# Fitting an antibody to a DUF6922 protein

A lysine on one of the target's helices sits in the middle of the antibody's light-chain contacts, with aromatic rings against it and backbone hydrogen bonds holding it. The target is a DUF6922 domain-containing protein from the Microgenomates group, and the binder is an antibody Fv. All structures and outcomes here come from computation, not experiment.

Target sequence: MAKLPSFLKRYFWDVKFSNLDSKKRSTYIIERLLELGNINALHWVFKKYPQTTIKQIICQSPALSKKTANFWSLILDIPKNQIRCLQPDFQKIHKAIWPY

Starting design: VH: EVQLQQSGAELVKPGASVKLSCTASGFSITNVIMHWVKQRPEQGLEWIGRILALVNDVKYDPKFQGKATITADTSSNTAYLQLSSLTSEDTAVYYCARTTPEFYWGQGTTLTVSS VL: DIVLTQSQKFMSTSVGDRVSVTCKASQNAYAYLAWYQQKPGQSPKALIYSASTRASGVPDRFTGSGSGTDFTLTISNVQSEDLAEYFCQQSWDDISTFGGGTKLEIK

Co-folded model of the target and the binder:
């Protein structure tokens, strides 16, 4: 069981924190911390997970906000045309299905 | 305008350490990945490592693990490369570079290790 | 580690010609590939990033293409000032790497 450090508990209010596995739930954990994490949480993410895993999640995630995806695209030098949630078609469909 | 100003040439003896600097202007080093690259005469470019200063994350090529230490001082907007236990193999030009939004290279620092 | 191979160490061409510099990656680098120009006595200068996006101020006769493992820098209408060494770099992997370089001579 690959547990998370306790200082991250504040970011996972919607699940039982002790049940989170950093390997099995990596996508969920990375998405949440890229969206909401402070500098210390982000340091842990980049130390814990390969850069390639983080880039793939940013590219493929339907759950990242446009603001977060644009920010990390700039910081990590990710081609925006490879980020699914930033594509014109995705944004049109996403707004229709998820109007919030 | 974007600039990366590297420290001046160094002449050092084997076994010593040296700390090279790269000061950014026109942008914050917390908004980019900063890289260090080694180039020897008649040799290609060798990637040493990079720092993501925003979150203080550093990665090194294994060949430079233990040789190189990359740090950043965000208050002075400066990245550093420290090289330890210098040998003649460390004689090279060392570049800093940023990646985002576009790759930009410093002017290079010549390091000469000579007895 | 992703090894980048530039199979041609030297290339010779004439003003007005079209030349292509190739870079082959040992593993999928997706579109995380950049091209640099280094003129004698100068630091490298970015030409292309993200495989095909031209850096600011770079003439449109420089184009990048490819993805995955096979990448090409094409120089159309070669000019005398294009005398330089050209390097590719991948930034997909945690450990970034450079190609060995291709020296372009202009007659």
């Amino acid at each position: 069981m690959a547990k998370l450090p306790s200082f991250l508990k504040r970011y996972f209010w919607d699940v039982k924190f002790s049940n989170l596995d950093s390997k099995k739930r990596s996508t969920y954990i990375i998405e949440r911390l890229l969206e909401l994490g402070n500098i210390n949480a982000l340091h842990w993410v980049f130390k814990k997970y390969p850069q390639t895993t983080i880039k793939q999640i940013i590219c493929q995630s339907p759950a990242l906000s446009k603001k977060t995806a644009n920010f990390w695209s700039l910081i990590l030098d990710i081609p925006k045309n490879q980020i699914r949630c930033l594509q014109p078609d995705f944004q049109k469909i996403h707004k229709a299905i998820w109007p919030y | 305008e974007v600039q990366l100003q590297q420290s001046g040439a160094e002449l050092v003896k084997p076994g010593a350490s040296v700390k090279l600097s790269c000061t950014a202007s026109g942008f914050s080093i917390t908004n980019v990945i900063m890289h260090w690259v080694k180039q020897r005469p008649e040799q290609g470019l060798e990637w040493i490592g990079r720092i993501l200063a925003l979150v203080n994350d550093v990665k090194y090529d294994p060949k430079f693990q233990g040789k190189a230490t990359i740090t950043a001082d965000t208050s002075s907007n400066t990245a550093y490369l420290q090289l330890s236990s210098l040998t003649s193999e460390d004689t090279a030009v060392y570049y800093c570079a940023r990646t985002t939004p576009e790759f930009y290279w410093g002017q290079g620092t010549t390091l000469t290790v000579s007895s | 580690d992703i090894v980048l191979t530039q199979s041609q160490k030297f290339m010779s061409t004439s003003v007005g010609d079209r030349v292509s510099v190739t870079c082959k990656a040992s593993q999928n680098a997706y579109a995380y590939l950049a091209w640099y120009q280094q003129k004698p006595g100068q630091s490298p200068k970015a030409l292309i990033y993200s495989a095909s996006t031209r850096a600011s101020g770079v003439p449109d006769r420089f184009t990048g293409s490819g993805s995955g493992t096979d990448f090409t820098l094409t120089i159309s209408n070669v000019q005398s000032e294009d005398l330089a060494e050209y390097f590719c770099q991948q930034s997909w992997d945690d450990i970034s790497t450079f190609g060995g370089g291709t020296k372009l001579e202009i007659k």

Numbering runs sequentially along each chain. The lysine is target Lys55, and the light chain also meets target Gln51, Thr52, Gln56, Ile78 and Pro79. The heavy chain covers a largely hydrophobic patch of target Leu42, Phe46, Phe71, Leu74 and Ile75. Each step modifies the best design so far and is compared with it.

## Step 1: Heavy-chain 54 and light-chain 50

Heavy-chain Leu54Ile + light-chain Ser50Lys is predicted to weaken binding greatly. Beforehand, the leucine rests on target Phe71 and the serine on target Pro79. Isoleucine branches closer to the backbone and may fit the ring less well, but the variant has no reliable pose, and neither swap can be singled out.

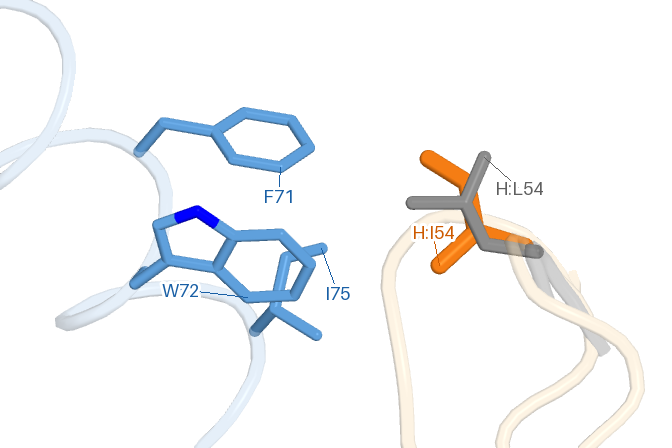
Heavy-chain Leu54Ile near target Phe71, Trp72 and Ile75, with old side chains gray, new ones orange and target residues blue. Dashes in these pictures mark polar contacts in a single prediction; a bond that most other predictions lack is treated as absent in the text.

## Step 2: Heavy-chain 50

Heavy-chain Arg50Lys ranks far worse. The arginine hydrogen-bonds to target Gln51. Lysine keeps the charge with a shorter reach and a different bonding geometry, but the complex is too uncertain to show whether that is the cause.

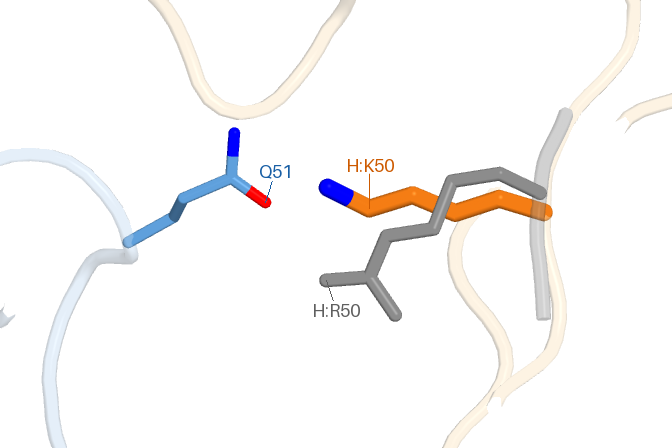
Heavy-chain Arg50Lys laid onto the earlier pose, beside target Gln51.

## Step 3: Heavy-chain 100 and 101

Heavy-chain Thr100Gly + Pro101Gly is predicted to strengthen binding, and both swaps are kept. In CDR-H3, the threonine lies against target Leu74, which the proline only grazes. Both glycines now hydrogen-bond through their backbones to target Asp77, and Gly101 also bonds to the target's Leu74 backbone.

Heavy-chain Thr99 and Phe103 gain contact with Asp77, and heavy-chain Ile33 reaches target Ile75. Glycine probably lets the loop bend closer, and replacing proline supplies a backbone NH that can donate a hydrogen bond.

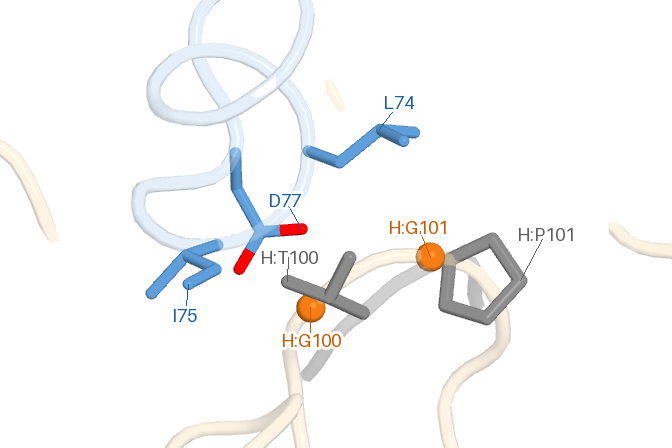
Heavy-chain Thr100Gly + Pro101Gly near target Leu74, Ile75 and Asp77.

## Step 4: Light-chain 30 and 92

With light-chain Tyr30Asn + Trp92Tyr, the design is predicted to bind far more weakly. Tyr30 only brushes target Gln56, whereas Trp92 spreads over target Thr52, Lys55 and Gln56. Shrinking that broad ring is the likelier cause, though the swaps come together and leave no trustworthy pose.

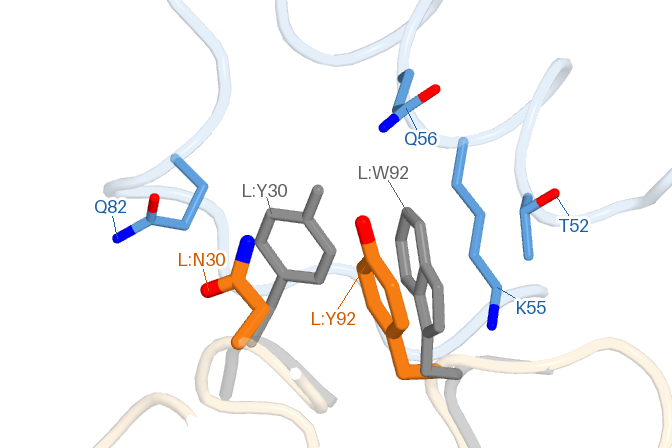
Light-chain Tyr30Asn + Trp92Tyr laid onto the earlier pose, near target Thr52, Lys55, Gln56 and Gln82.

## Step 5: Heavy-chain 56 and light-chain 93

Heavy-chain Asn56Asp + light-chain Asp93Thr ranks better, and the pair carries forward. Each position keeps its backbone hydrogen bond, to target His43 and Gln51 respectively. The threonine adds packing against target Thr52, perhaps through its methyl group, and the backbone of light-chain Ser91 gains a bond to Gln51.

Meanwhile, heavy-chain Arg50 lets go of Gln51 and heavy-chain Ile33 leaves target Leu76. Neither swap can claim the net gain alone.

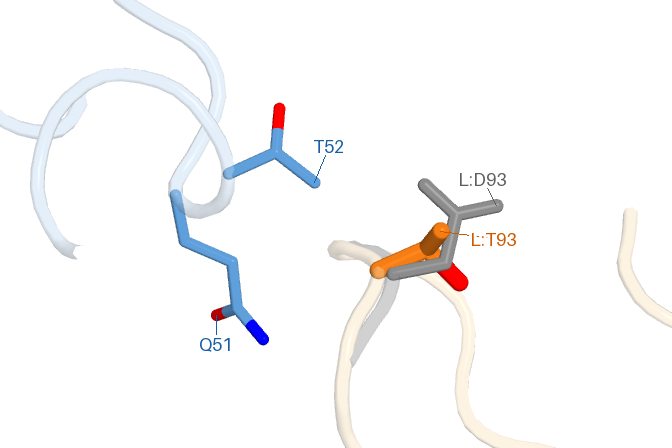
Light-chain Asp93Thr beside target Gln51 and Thr52.

## Step 6: Light-chain 30

Light-chain Tyr30Ser ranks about the same, so tyrosine stays. A glancing contact with target Gln56 gives way to an equally faint one with target Gln82. This ring seems to contribute little here, which strengthens the suspicion that losing Trp92 is the problem in step 4.

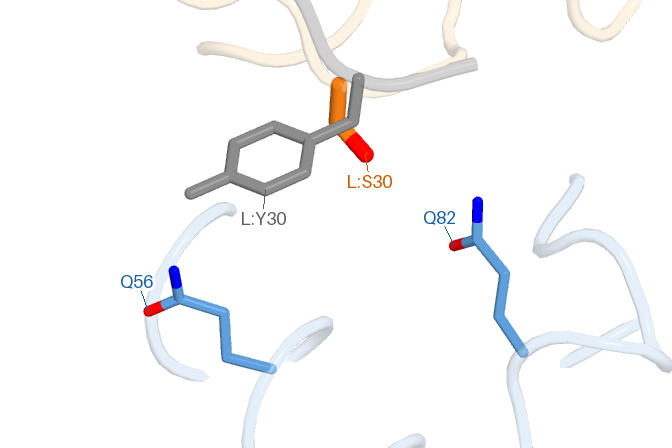
Light-chain Tyr30Ser near target Gln56 and Gln82.

## Step 7: Heavy-chain 100

Heavy-chain Gly100Val is predicted to bind much worse. The position loses its backbone bond to target Asp77, heavy-chain Gly101 loses its bond to target Leu74, and heavy-chain Phe103 comes off Asp77. Small packing shifts around target Ile75 and Leu76 do not compensate. Valine, branched like the original threonine, probably prevents the loop's close approach.

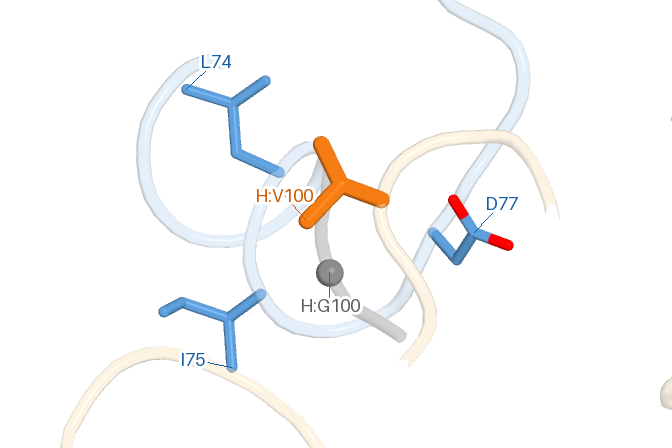
Heavy-chain Gly100Val near target Leu74, Ile75 and Asp77.

## Step 8: Light-chain 91

Light-chain Ser91Leu is predicted to bind more tightly and joins the best design so far. Its backbone keeps the bond to target Lys55 but drops the one to target Gln51. Elsewhere, light-chain Tyr30 bonds to target Gln56, and heavy-chain Leu52 takes over from Ile33 against target Ile75. The leucine side chain does not pack on the target, so it may act indirectly by settling the antibody's loops.

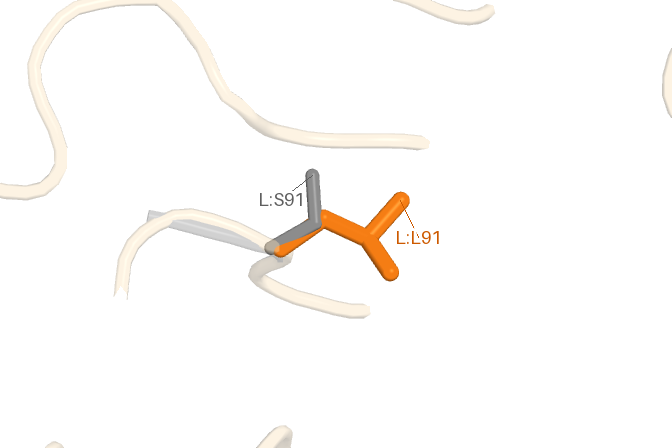
Light-chain Ser91Leu, with no target residue close enough to draw.

## Step 9: Position 50 in both chains

Heavy-chain Arg50Asn + light-chain Ser50Lys leaves predicted binding about level and is not adopted. Arg50 has regained its bond to target Gln51 by now, and asparagine makes no lasting contact in its place. Light-chain Trp92 and Thr93 also lose their Gln51 bonds, and heavy-chain Leu52 leaves target Phe46.

The lysine, however, packs against target Asp77 and Pro79, which serine hardly reaches, so gains may offset losses. Arginine is therefore not always essential, and heavy-chain Leu54Ile becomes the likelier cause in step 1, although the background differs.

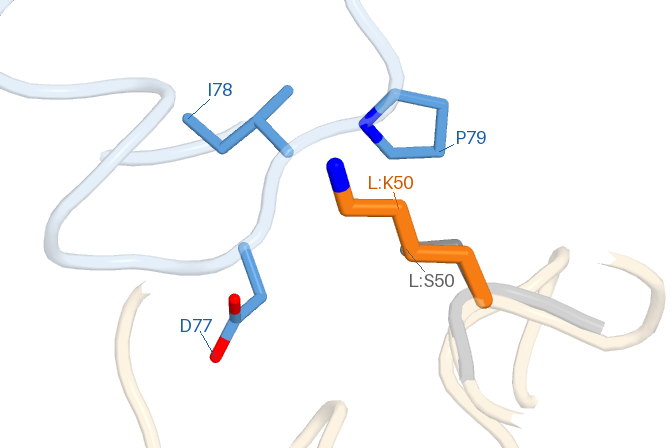
Light-chain Ser50Lys beside target Asp77, Ile78 and Pro79.

## Step 10: Light-chain 32

Light-chain Tyr32Trp ranks worse. Tryptophan preserves the packing on target Lys55, Ile78 and Pro79 and even adds hydrogen bonds to the backbone of target Leu76 and Asp77. The contacts do not explain the drop, a reminder that extra bonds need not mean a better fit.

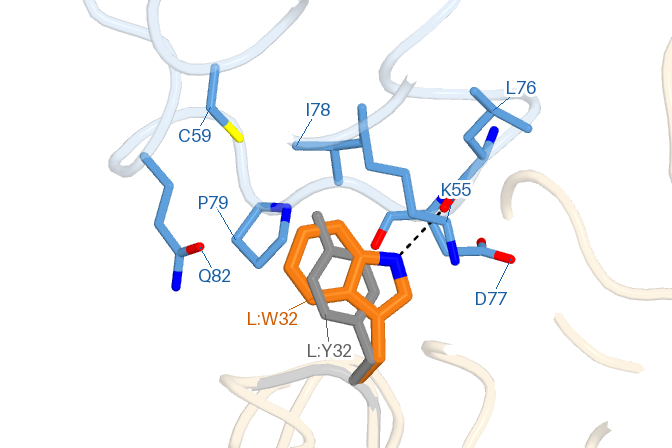
Light-chain Tyr32Trp near target Lys55 and the stretch from Leu76 to Pro79.

## Step 11: Heavy-chain 99

Heavy-chain Thr99Pro is predicted to weaken binding. Both residues merely skim target Asp77, but their neighbors suffer: heavy-chain Gly100 and Phe103 lose Asp77, and Gly101 loses its bond to target Leu74. Proline restricts backbone angles and probably bends the loop out of position.

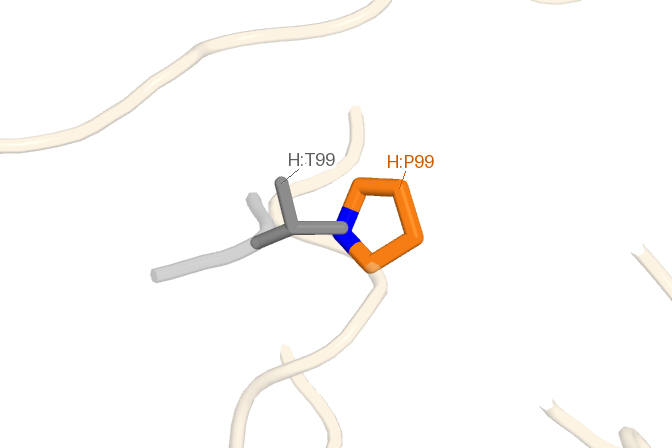
Heavy-chain Thr99Pro, with the old binder laid onto the new pose and no target residue close enough to draw.

## Step 12: Heavy-chain 56

Heavy-chain Asp56His makes little difference to the ranking, and aspartate remains. The bond to target His43 survives, though heavy-chain Leu52 slips off target Ile75. That bond uses the antibody's backbone, which may explain why such different side chains serve.

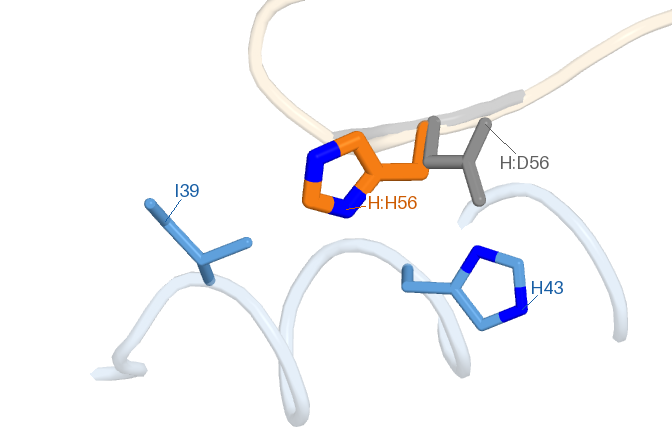
Heavy-chain Asp56His near target Ile39 and His43.

## Step 13: Heavy-chain 54 and light-chain 32

A large drop in predicted binding follows heavy-chain Leu54Trp + light-chain Tyr32Pro, with no dependable pose. Tryptophan may crowd target Phe71, where leucine fits, while proline removes the ring lying on target Lys55, Ile78 and Pro79. Either could be responsible.

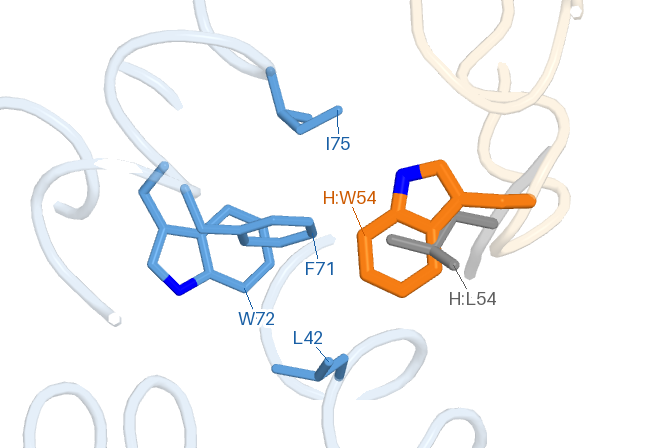
Heavy-chain Leu54Trp near target Leu42, Phe71, Trp72 and Ile75.

## Step 14: Light-chain 32

Light-chain Tyr32Asp is predicted to bind worse. Aspartate forms a salt bridge with target Lys55 but gives up the tyrosine's packing, and light-chain Trp92 loses its backbone bond to that lysine. Taken with step 10, this suggests that tyrosine's particular fit matters more than added charge or bulk.

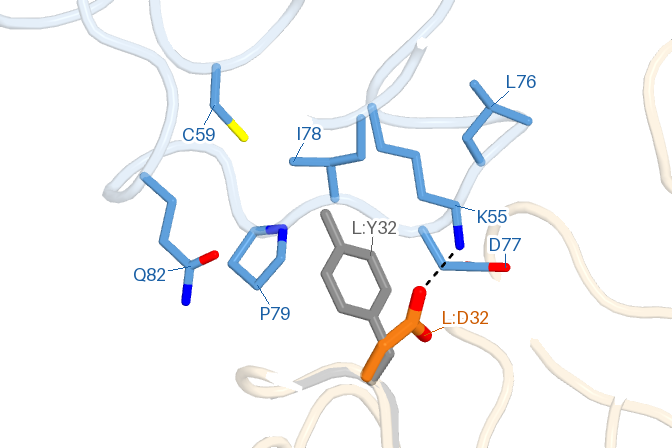
Light-chain Tyr32Asp near target Lys55, Ile78 and Pro79.

## Step 15: Heavy-chain 56 and 100

Heavy-chain Asp56Ala + Gly100Asp ranks far worse. Alanine keeps the backbone bond to target His43, but the new aspartate puts negative charge beside target Asp77 where glycine makes a bond. Heavy-chain Gly101 loses its Leu74 bond, heavy-chain Phe103 leaves Asp77, and light-chain Tyr32 leaves target Ile78. These losses point toward position 100.

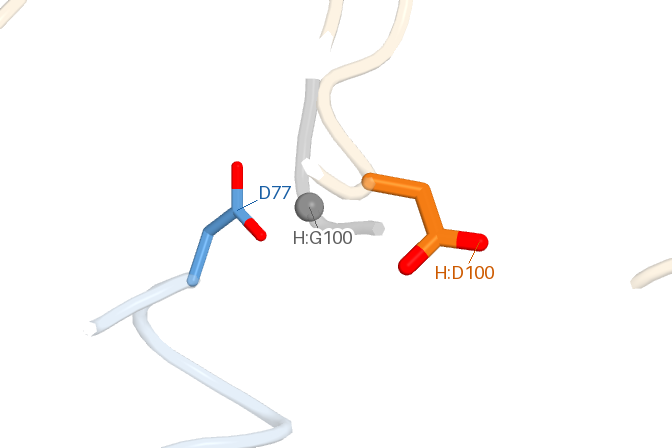
Heavy-chain Gly100Asp beside target Asp77, with the old binder laid onto the new pose.

## Step 16: Heavy-chain 100

Heavy-chain Gly100Asp alone is predicted to bind far more weakly, enough to account for step 15. The aspartate scarcely meets target Asp77, and the same heavy-chain Gly101 and Phe103 contacts disappear. Since uncharged valine does similar damage, the main problem is probably having a side chain here, with repulsion a possible extra cost.

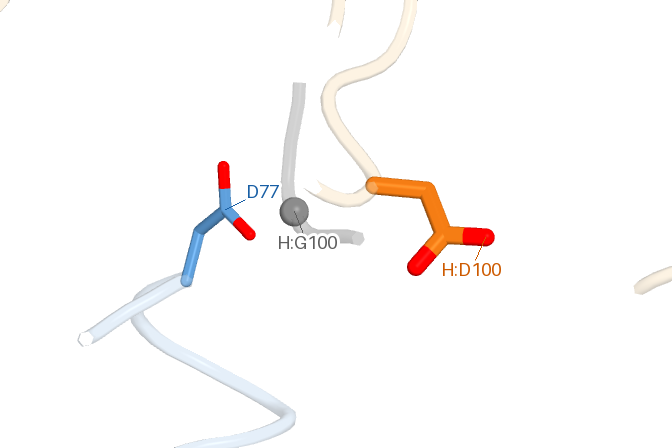
Heavy-chain Gly100Asp as a single swap near target Asp77, with the old binder laid onto the new pose.

## Step 17: Heavy-chain 101 and light-chain 93

For heavy-chain Gly101Leu + light-chain Thr93His, the ranking is much worse. Leucine packs on target Leu74 but forfeits glycine's backbone bonds to Leu74 and Asp77. Histidine keeps the bond to target Gln51 without the packing on target Thr52, and light-chain Trp92 loses its own Gln51 bond. Both loops lose contacts, so the cost cannot be divided between the swaps.

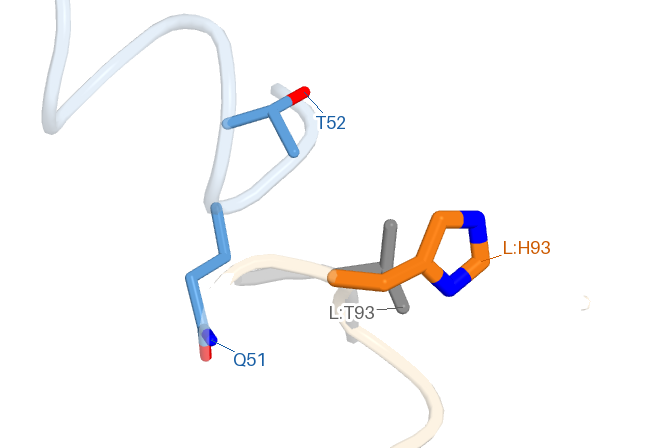
Light-chain Thr93His beside target Gln51 and Thr52.

## What this target wants

The best design overall comes from step 8, combining heavy-chain Asn56Asp + Thr100Gly + Pro101Gly with light-chain Ser91Leu + Asp93Thr. It ranks far better than the start, and its interface is predicted with confidence.

Final design: VH: EVQLQQSGAELVKPGASVKLSCTASGFSITNVIMHWVKQRPEQGLEWIGRILALVDDVKYDPKFQGKATITADTSSNTAYLQLSSLTSEDTAVYYCARTGGEFYWGQGTTLTVSS VL: DIVLTQSQKFMSTSVGDRVSVTCKASQNAYAYLAWYQQKPGQSPKALIYSASTRASGVPDRFTGSGSGTDFTLTISNVQSEDLAEYFCQQLWTDISTFGGGTKLEIK

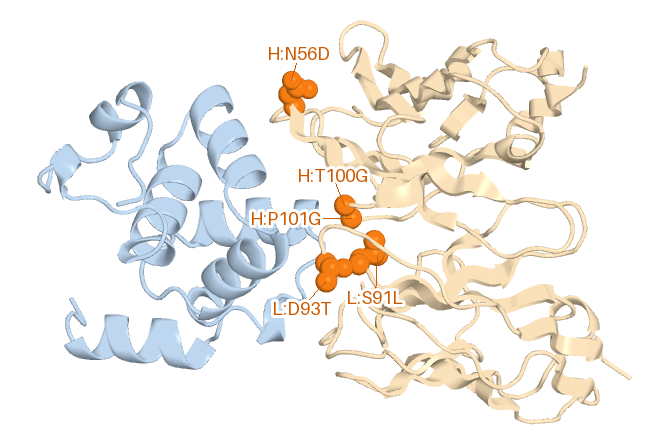
The final complex, with the target pale blue, the binder pale orange and side chains that differ from the start as orange spheres.

At target Leu74 and Asp77, the predictions favor close backbone contact, supplied by glycine at heavy-chain 100 and, with less direct evidence, 101. Valine or aspartate at 100 and proline at 99 are disfavored.

Around target Lys55, they favor light-chain Tyr32 and probably Trp92 for aromatic packing, with Leu91 alongside and Thr93 against target Thr52. Neither a larger ring nor a salt bridge improves on Tyr32.

The target's hydrophobic patch appears suited to medium-sized aliphatic side chains: heavy-chain Leu52, Leu54 and Val55. Heavy-chain Arg50 is worth keeping near target Gln51, where lysine is a poor substitute. Heavy-chain 56 and light-chain 30 look more forgiving. Overall, the predictions favor preserving the CDR-H3 and CDR-L3 backbone hydrogen bonds and avoiding side chains that gain a contact at their expense.